# Side-chain requirements for an antibody Fv against a putative acetyltransferase

The site on this putative acetyltransferase posed a problem of mixed chemistry. A helix presented small and nonpolar side chains among polar and charged ones, while a strand and neighboring loops added aromatic rings and exposed backbone. A binder had to cover the nonpolar surface while compensating the polar groups it removed from water. Every structure and outcome described here was computed, and none was measured.

Target sequence: MEVIHDKVNNRFVINIDGLDSFVEYSLNEKEMNLYHTYTPPQLRGKGLAEKVVLSAIEYAKENSLKVIPSCSYVAVFMQRHPEYSELLK

Starting design: VH: EVQLVESGGGLVQPGGSLRLSCSASGFNFSHDEMHWVRQVPGKGLVWISFTNPYEEEIAYADSVRGRFIISRDNAKNTLYLEMNNLRGEDTAVYYCARGPGSLDDWGQGTLVTVSS VL: DIQLTQSPDSLAVSLGERATINCKSSQSLLGNVLLAKFFNWYQQRPGQPPRLLIHWVSNRASGVPDRFSGSGFGTDFTLTITSLQAEDVAIYYCQQFLDLIFTFGQGTKLEIK

Binder residues are marked HC (heavy chain) or LC (light chain), and unmarked residues belong to the target. Numbering is sequential along each chain and follows no antibody scheme. Each design was made from, and compared with, the working design, meaning the best one up to that point.

## Design 1. LC L98Y

LC L98Y, in CDR-L3, was predicted to be harmless. The leucine only grazed Q79 on the target helix, and the tyrosine did the same, so the added ring and hydroxyl found no new partner. The starting sequence remained the working design.

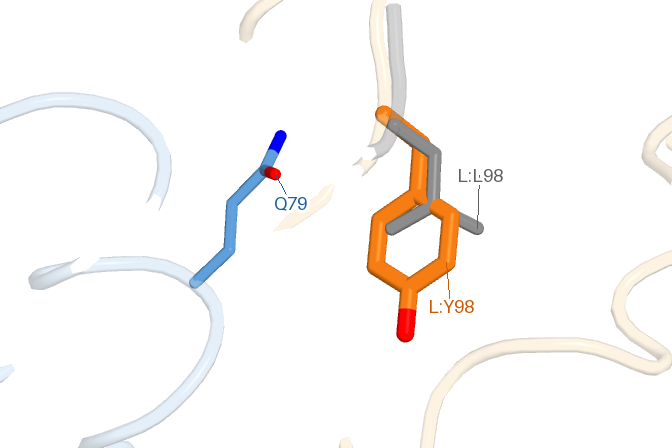
LC L98Y beside Q79, with the old side chain in gray, the new one in orange and target residues in blue. The close-ups each come from a single predicted structure, whose polar contacts are dashed; some don't hold up in repeat predictions, and the text doesn't count them.

## Design 2. LC F97Y

With LC F97Y, also in CDR-L3, predicted affinity fell. The phenylalanine had rested against A75, V76 and Q79, with its backbone hydrogen-bonded to Q79. The variant could not be placed reliably, so its contacts were unknown. A hydroxyl may have been costly to bury on this largely nonpolar patch, and it was not kept.

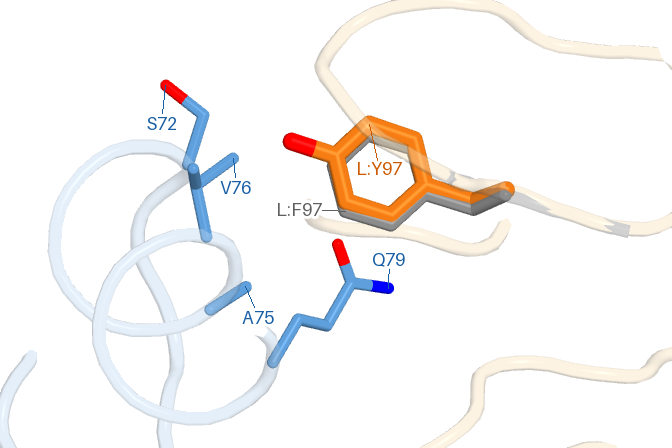
LC F97Y, overlaid on the earlier design's pose, with S72, A75, V76 and Q79.

## Design 3. LC L98S

LC L98S came out behind in the prediction and was dropped. The model found no dependable binding position for it, a result that the leucine's marginal contact with Q79 did not explain. Since tyrosine had been tolerated, a bulky side chain here may have helped to support CDR-L3.

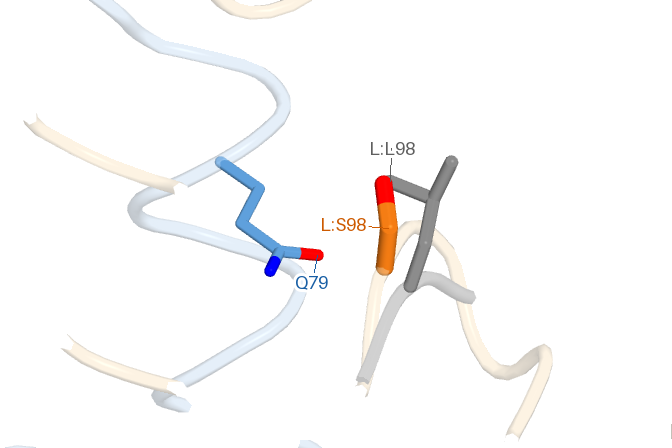
LC L98S near Q79.

## Design 4. HC E56D, HC E57L and LC L98F

Predicted affinity rose when HC E56D and HC E57L, in CDR-H2, were combined with LC L98F. HC E56 had formed a salt bridge with R44; the shorter aspartate still lay against R44 but hydrogen-bonded to the backbone of T39 instead. HC L57 replaced the glutamate's hydrogen bond to S72 with packing against S72 and Y73, a plausible use of a nonpolar side chain beside an aromatic ring. LC F98, like the leucine, only skimmed Q79.

Elsewhere, LC F97 gained contact with S72, while H36 lost its contact with HC H31 and its hydrogen bond with HC Y54. The gain could not be assigned to any single mutation. All three were carried into the new working design.

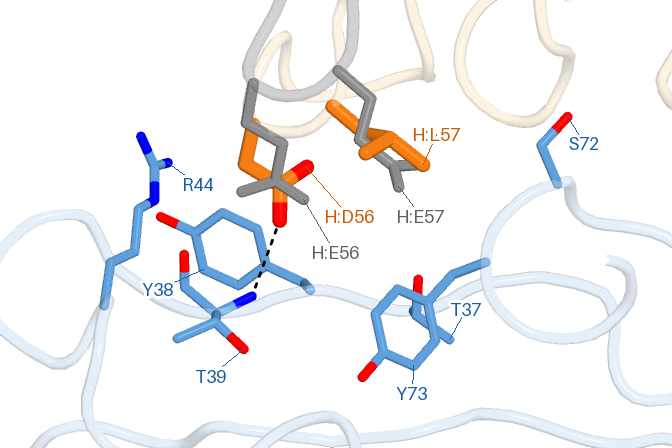
HC E56D and HC E57L with T37, Y38, T39, R44, S72 and Y73.

## Design 5. LC L34V

LC L34V, in CDR-L1, left predicted affinity about the same. The leucine had touched M78, Q79, P82 and S85, and the valine covered similar ground, with L88 in place of P82. New contacts from LC W56 to L88 and from LC L100 to S72 brought no net advantage, and the leucine was retained.

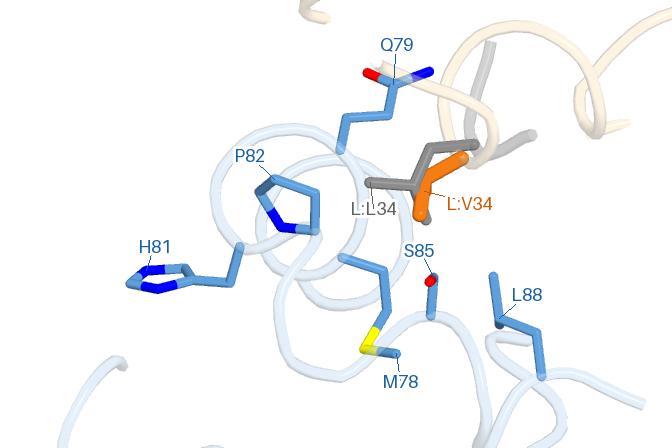
LC L34V with M78, Q79, H81, P82, S85 and L88.

## Design 6. HC Y54V

HC Y54V, in CDR-H2, was predicted to be harmful. The tyrosine had lain against both H36 and Y38 on the target strand, whereas valine reached only Y38. HC D56 also exchanged its hydrogen bond to the T39 backbone for a salt bridge with R44. A short, branched side chain probably could not span the two target rings, and the tyrosine stayed.

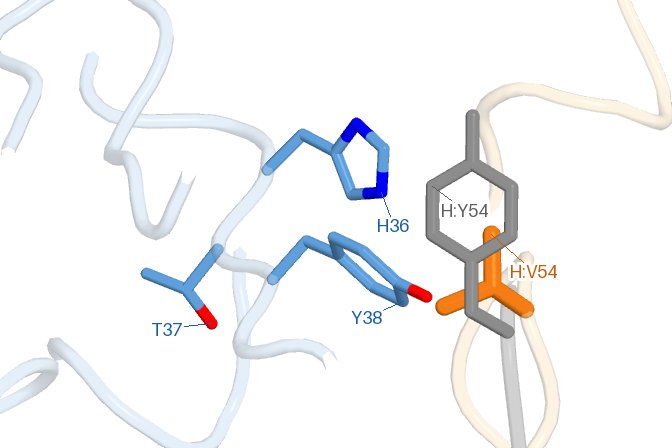
HC Y54V with H36, T37 and Y38.

## Design 7. HC Y54F

HC Y54F came out level in the prediction. Phenylalanine preserved the contacts with H36 and Y38. Read alongside the valine result, this suggested that the ring mattered and the hydroxyl was dispensable. The working design was unchanged.

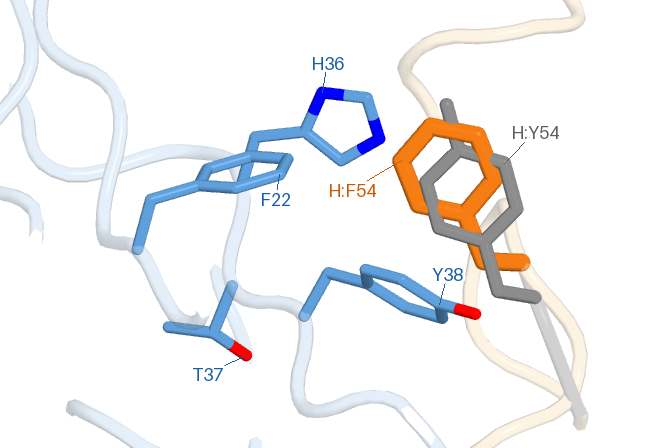
HC Y54F with F22, H36, T37 and Y38.

## Design 8. HC P100G, LC N32G and LC F97Y

The combination of HC P100G, LC N32G and LC F97Y was less likely to bind, by the model. In CDR-H3, the proline had sat against S70 and C71, while the more flexible glycine only brushed P69 and S70. LC position 32, in CDR-L1, had no stable target contact before or after. LC Y97 hydrogen-bonded to S72 and its backbone and kept the A75 contact and the bond to Q79, but lost V76. The bond from HC D56 to T39 also disappeared.

LC F97Y had already been unfavorable alone, so the effects of the glycines remained unresolved. None of the mutations was kept.

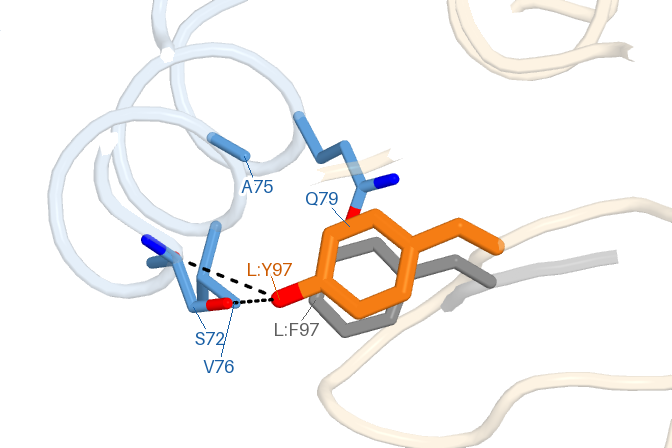
LC F97Y with S72, A75, V76 and Q79.

## Design 9. LC N32G, LC F97W and LC D99S

Predicted affinity fell with LC N32G, LC F97W and LC D99S together. Position 32 again made no lasting contact. Tryptophan retained S72 and A75 but lost V76, and serine gave up the aspartate's salt bridge with R80; both kept their backbone hydrogen bonds to Q79. H36 regained its contact with HC H31 and its bond with HC Y54, while HC D56 lost its bond to T39. Poorer ring fit and the missing charge pair were both plausible causes, but could not be separated. The set was discarded.

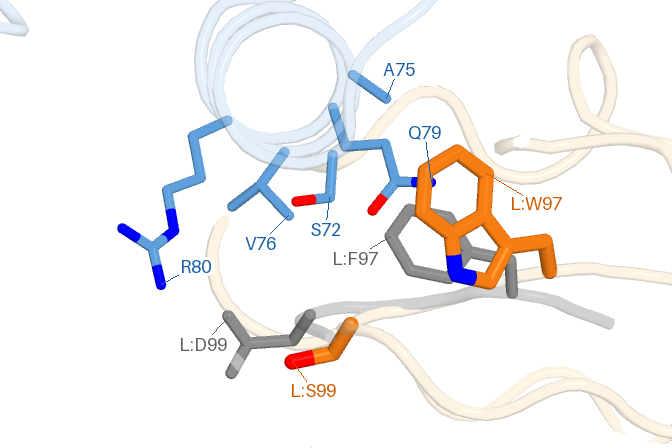
LC F97W and LC D99S with S72, A75, V76, Q79 and R80.

## Design 10. HC D56G

HC D56G made binding less likely, by the model, and was not adopted. The aspartate had hydrogen-bonded to the T39 backbone and lain against R44. No reliable complex was obtained with glycine, so the cause was uncertain, although losing an acidic group beside the arginine and loosening CDR-H2 could both have contributed.

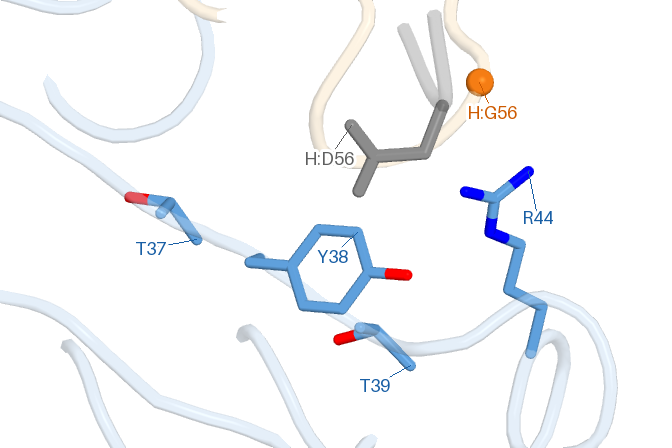
HC D56G with T37, Y38, T39 and R44.

## Design 11. HC P53A

The prediction was essentially unchanged by HC P53A, in CDR-H2. Alanine touched H36 just as proline had, suggesting that a small nonpolar side chain sufficed without the proline's rigidity. The working design kept its proline.

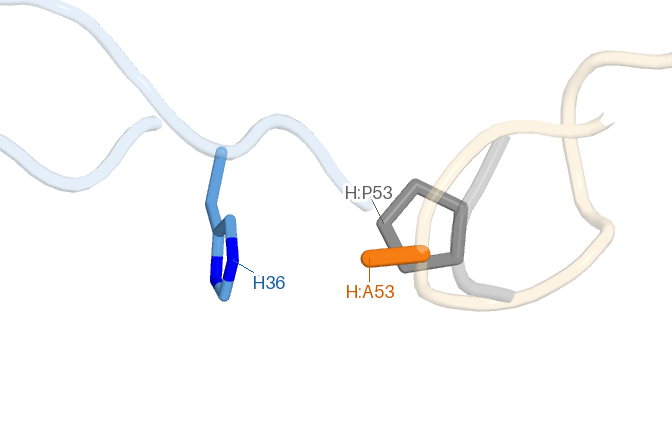
HC P53A beside H36.

## Design 12. LC L100F

LC L100F, in CDR-L3, came out ahead in the prediction. Leucine had reached only V76, whereas phenylalanine lay against S72, Y73 and V76. The broader ring probably buried more of the helix face and offered Y73 an aromatic partner. This variant became the working design.

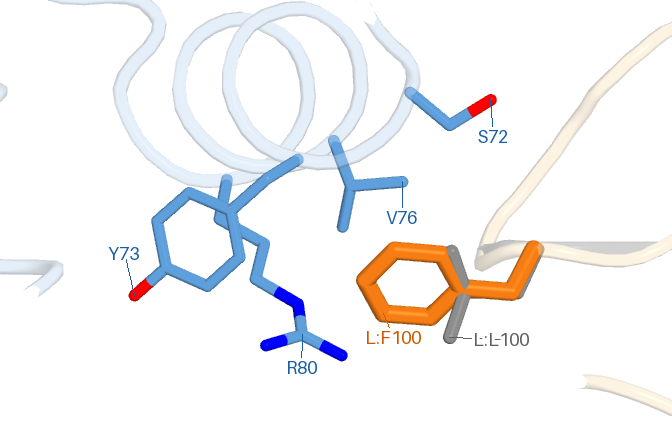
LC L100F with S72, Y73, V76 and R80.

## Design 13. LC L34V

LC L34V, now made alongside LC F100, was again predicted to be harmless. Valine kept the leucine's contacts with M78, S85 and L88 and added Q79. This edge of the site appeared indifferent to which of the two aliphatic residues covered it, and leucine remained.

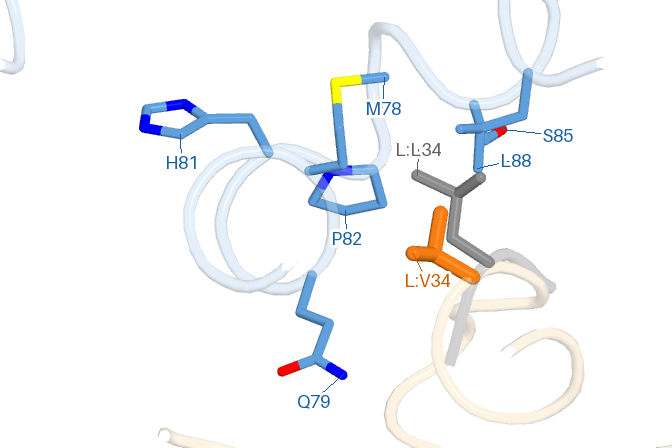
LC L34V with M78, Q79, H81, P82, S85 and L88.

## Design 14. HC E33Q, HC N52S and LC F98L

Together, HC E33Q, HC N52S and LC F98L were predicted to be harmful. In CDR-H1, HC E33 had lain against C71 and S72 and hydrogen-bonded to both the side chain and backbone of S72; glutamine kept only the side-chain bond. HC S52, in CDR-H2, lost the asparagine's faint contact with T37. LC L98 merely grazed Q79, against which the phenylalanine had by now settled.

A carboxylate is well suited to the exposed backbone NH groups at the start of a helix, where S72 lay. That made HC E33Q a reasonable suspect, though it was not tested alone. All three mutations were dropped.

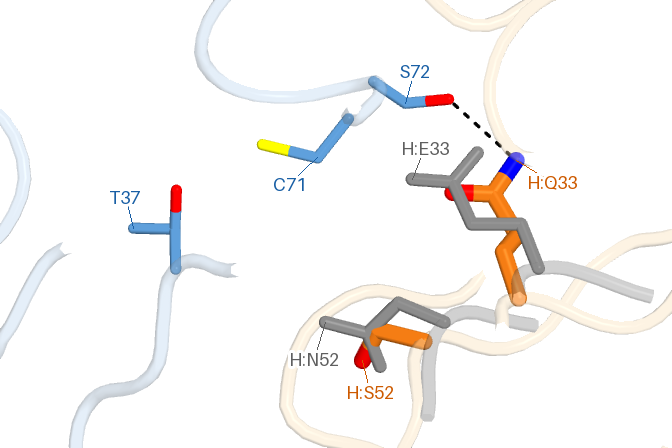
HC E33Q and HC N52S with T37, C71 and S72.

## Design 15. HC G101T

HC G101T, in CDR-H3, was predicted to be helpful. Glycine had just reached S72, and threonine made similarly light contact with P69, S72 and A75, while LC L34 lost its contacts with M78 and L88. These changes did not readily explain the gain; threonine may have filled a small gap or stiffened the loop. It was carried into the working design.

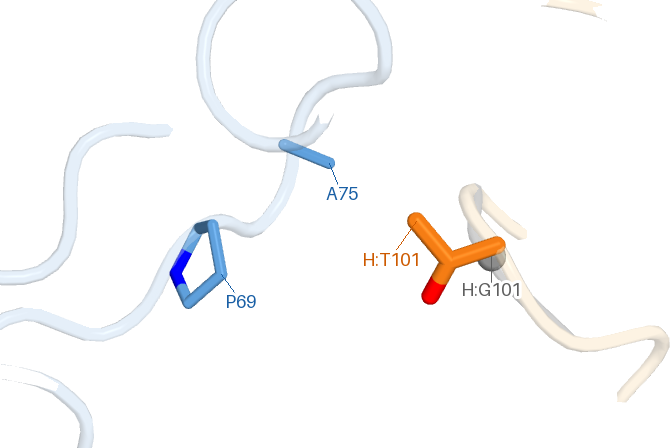
HC G101T with P69 and A75.

## Design 16. LC F98Y

Predicted affinity held steady with LC F98Y. Both rings lay against Q79, and the hydroxyl added no interaction with the target. Phenylalanine was retained.

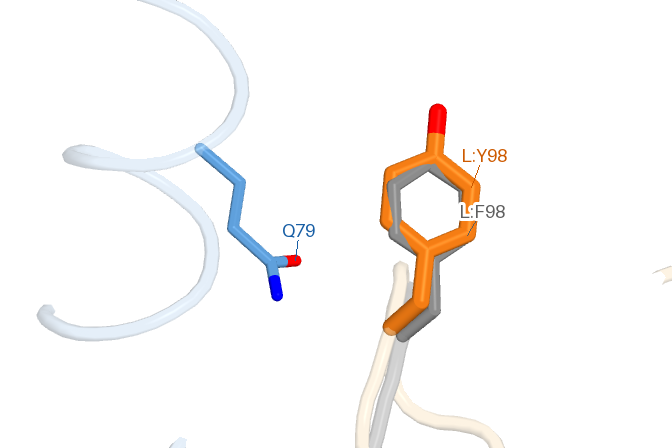
LC F98Y beside Q79.

## Design 17. LC F102L

LC F102L, in CDR-L3, came out even in the prediction. Neither side chain had a persistent contact with the target. LC L34 picked up M78, Q79 and L88 without a net benefit, consistent with a minor role for that edge. The mutation was not carried forward.

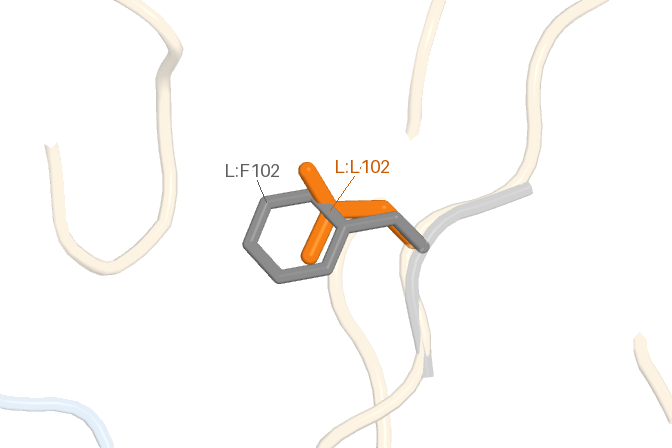
LC F102L, with no target residue close enough to be drawn.

## Design 18. HC Y54H

HC Y54H was predicted to be harmless. Histidine maintained the contacts with H36 and Y38 and added a hydrogen bond to H36, which may only have repaid the cost of removing the polar ring from water. As with phenylalanine, a flat ring seemed sufficient. The tyrosine stayed.

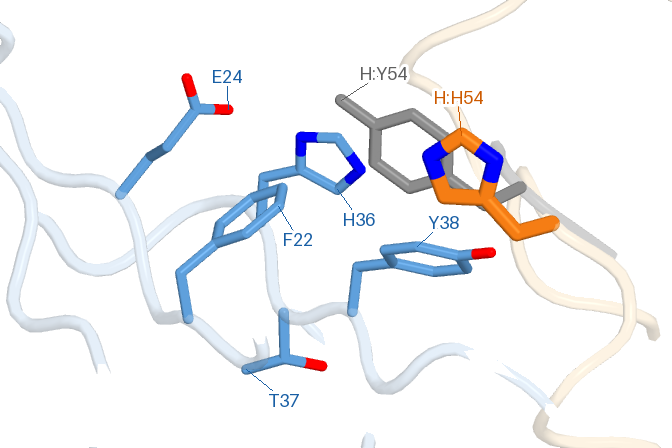
HC Y54H with F22, E24, H36, T37 and Y38.

## The final design

Design 15 was the best overall and came out far ahead of the start in the prediction, with a confidently modelled interface. It carried HC E56D, HC E57L, HC G101T, LC L98F and LC L100F.

Final design: VH: EVQLVESGGGLVQPGGSLRLSCSASGFNFSHDEMHWVRQVPGKGLVWISFTNPYEDLIAYADSVRGRFIISRDNAKNTLYLEMNNLRGEDTAVYYCARGPTSLDDWGQGTLVTVSS VL: DIQLTQSPDSLAVSLGERATINCKSSQSLLGNVLLAKFFNWYQQRPGQPPRLLIHWVSNRASGVPDRFSGSGFGTDFTLTITSLQAEDVAIYYCQQFFDFIFTFGQGTKLEIK

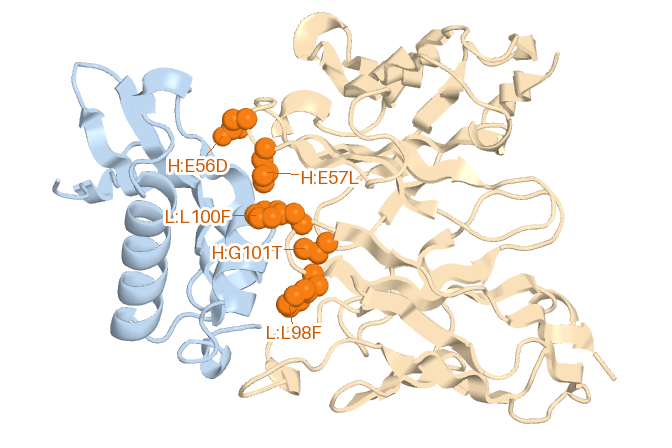
The whole final complex, with the target in pale blue, the binder in pale orange and side chains that differ from the start as orange spheres.

## What the target wants from a binder

The predictions favored nonpolar rings over the helix face formed by S72, Y73, A75 and V76, with phenylalanine at LC 97 and LC 100. Leucine at HC 57 adjoined this patch at Y73, although it was introduced only in combination. HC F50, HC P100, LC F38 and LC W56 completed the cover from I68 to Q79; of these, only the proline was varied, and never alone. Threonine was preferred to glycine at HC 101.

The favored design placed acidic side chains at the polar margins: HC E33 at S72, HC D56 at the T39 backbone near R44, and LC D99 at R80. Every design that removed one of these charges fell behind in the prediction, though only HC 56 was tested singly. Backbone hydrogen bonds from LC 97 and LC 99 held Q79.

Against H36 and Y38, the model favored an aromatic ring at HC 54, whether tyrosine, phenylalanine or histidine. LC 98 accepted several bulky residues, and the substitutions tried at LC 34, LC 102 and HC 53 made little difference. The predictions argued against valine at HC 54, glycine at HC 56, serine at LC 98 and tyrosine at LC 97, and, less certainly, tryptophan at LC 97.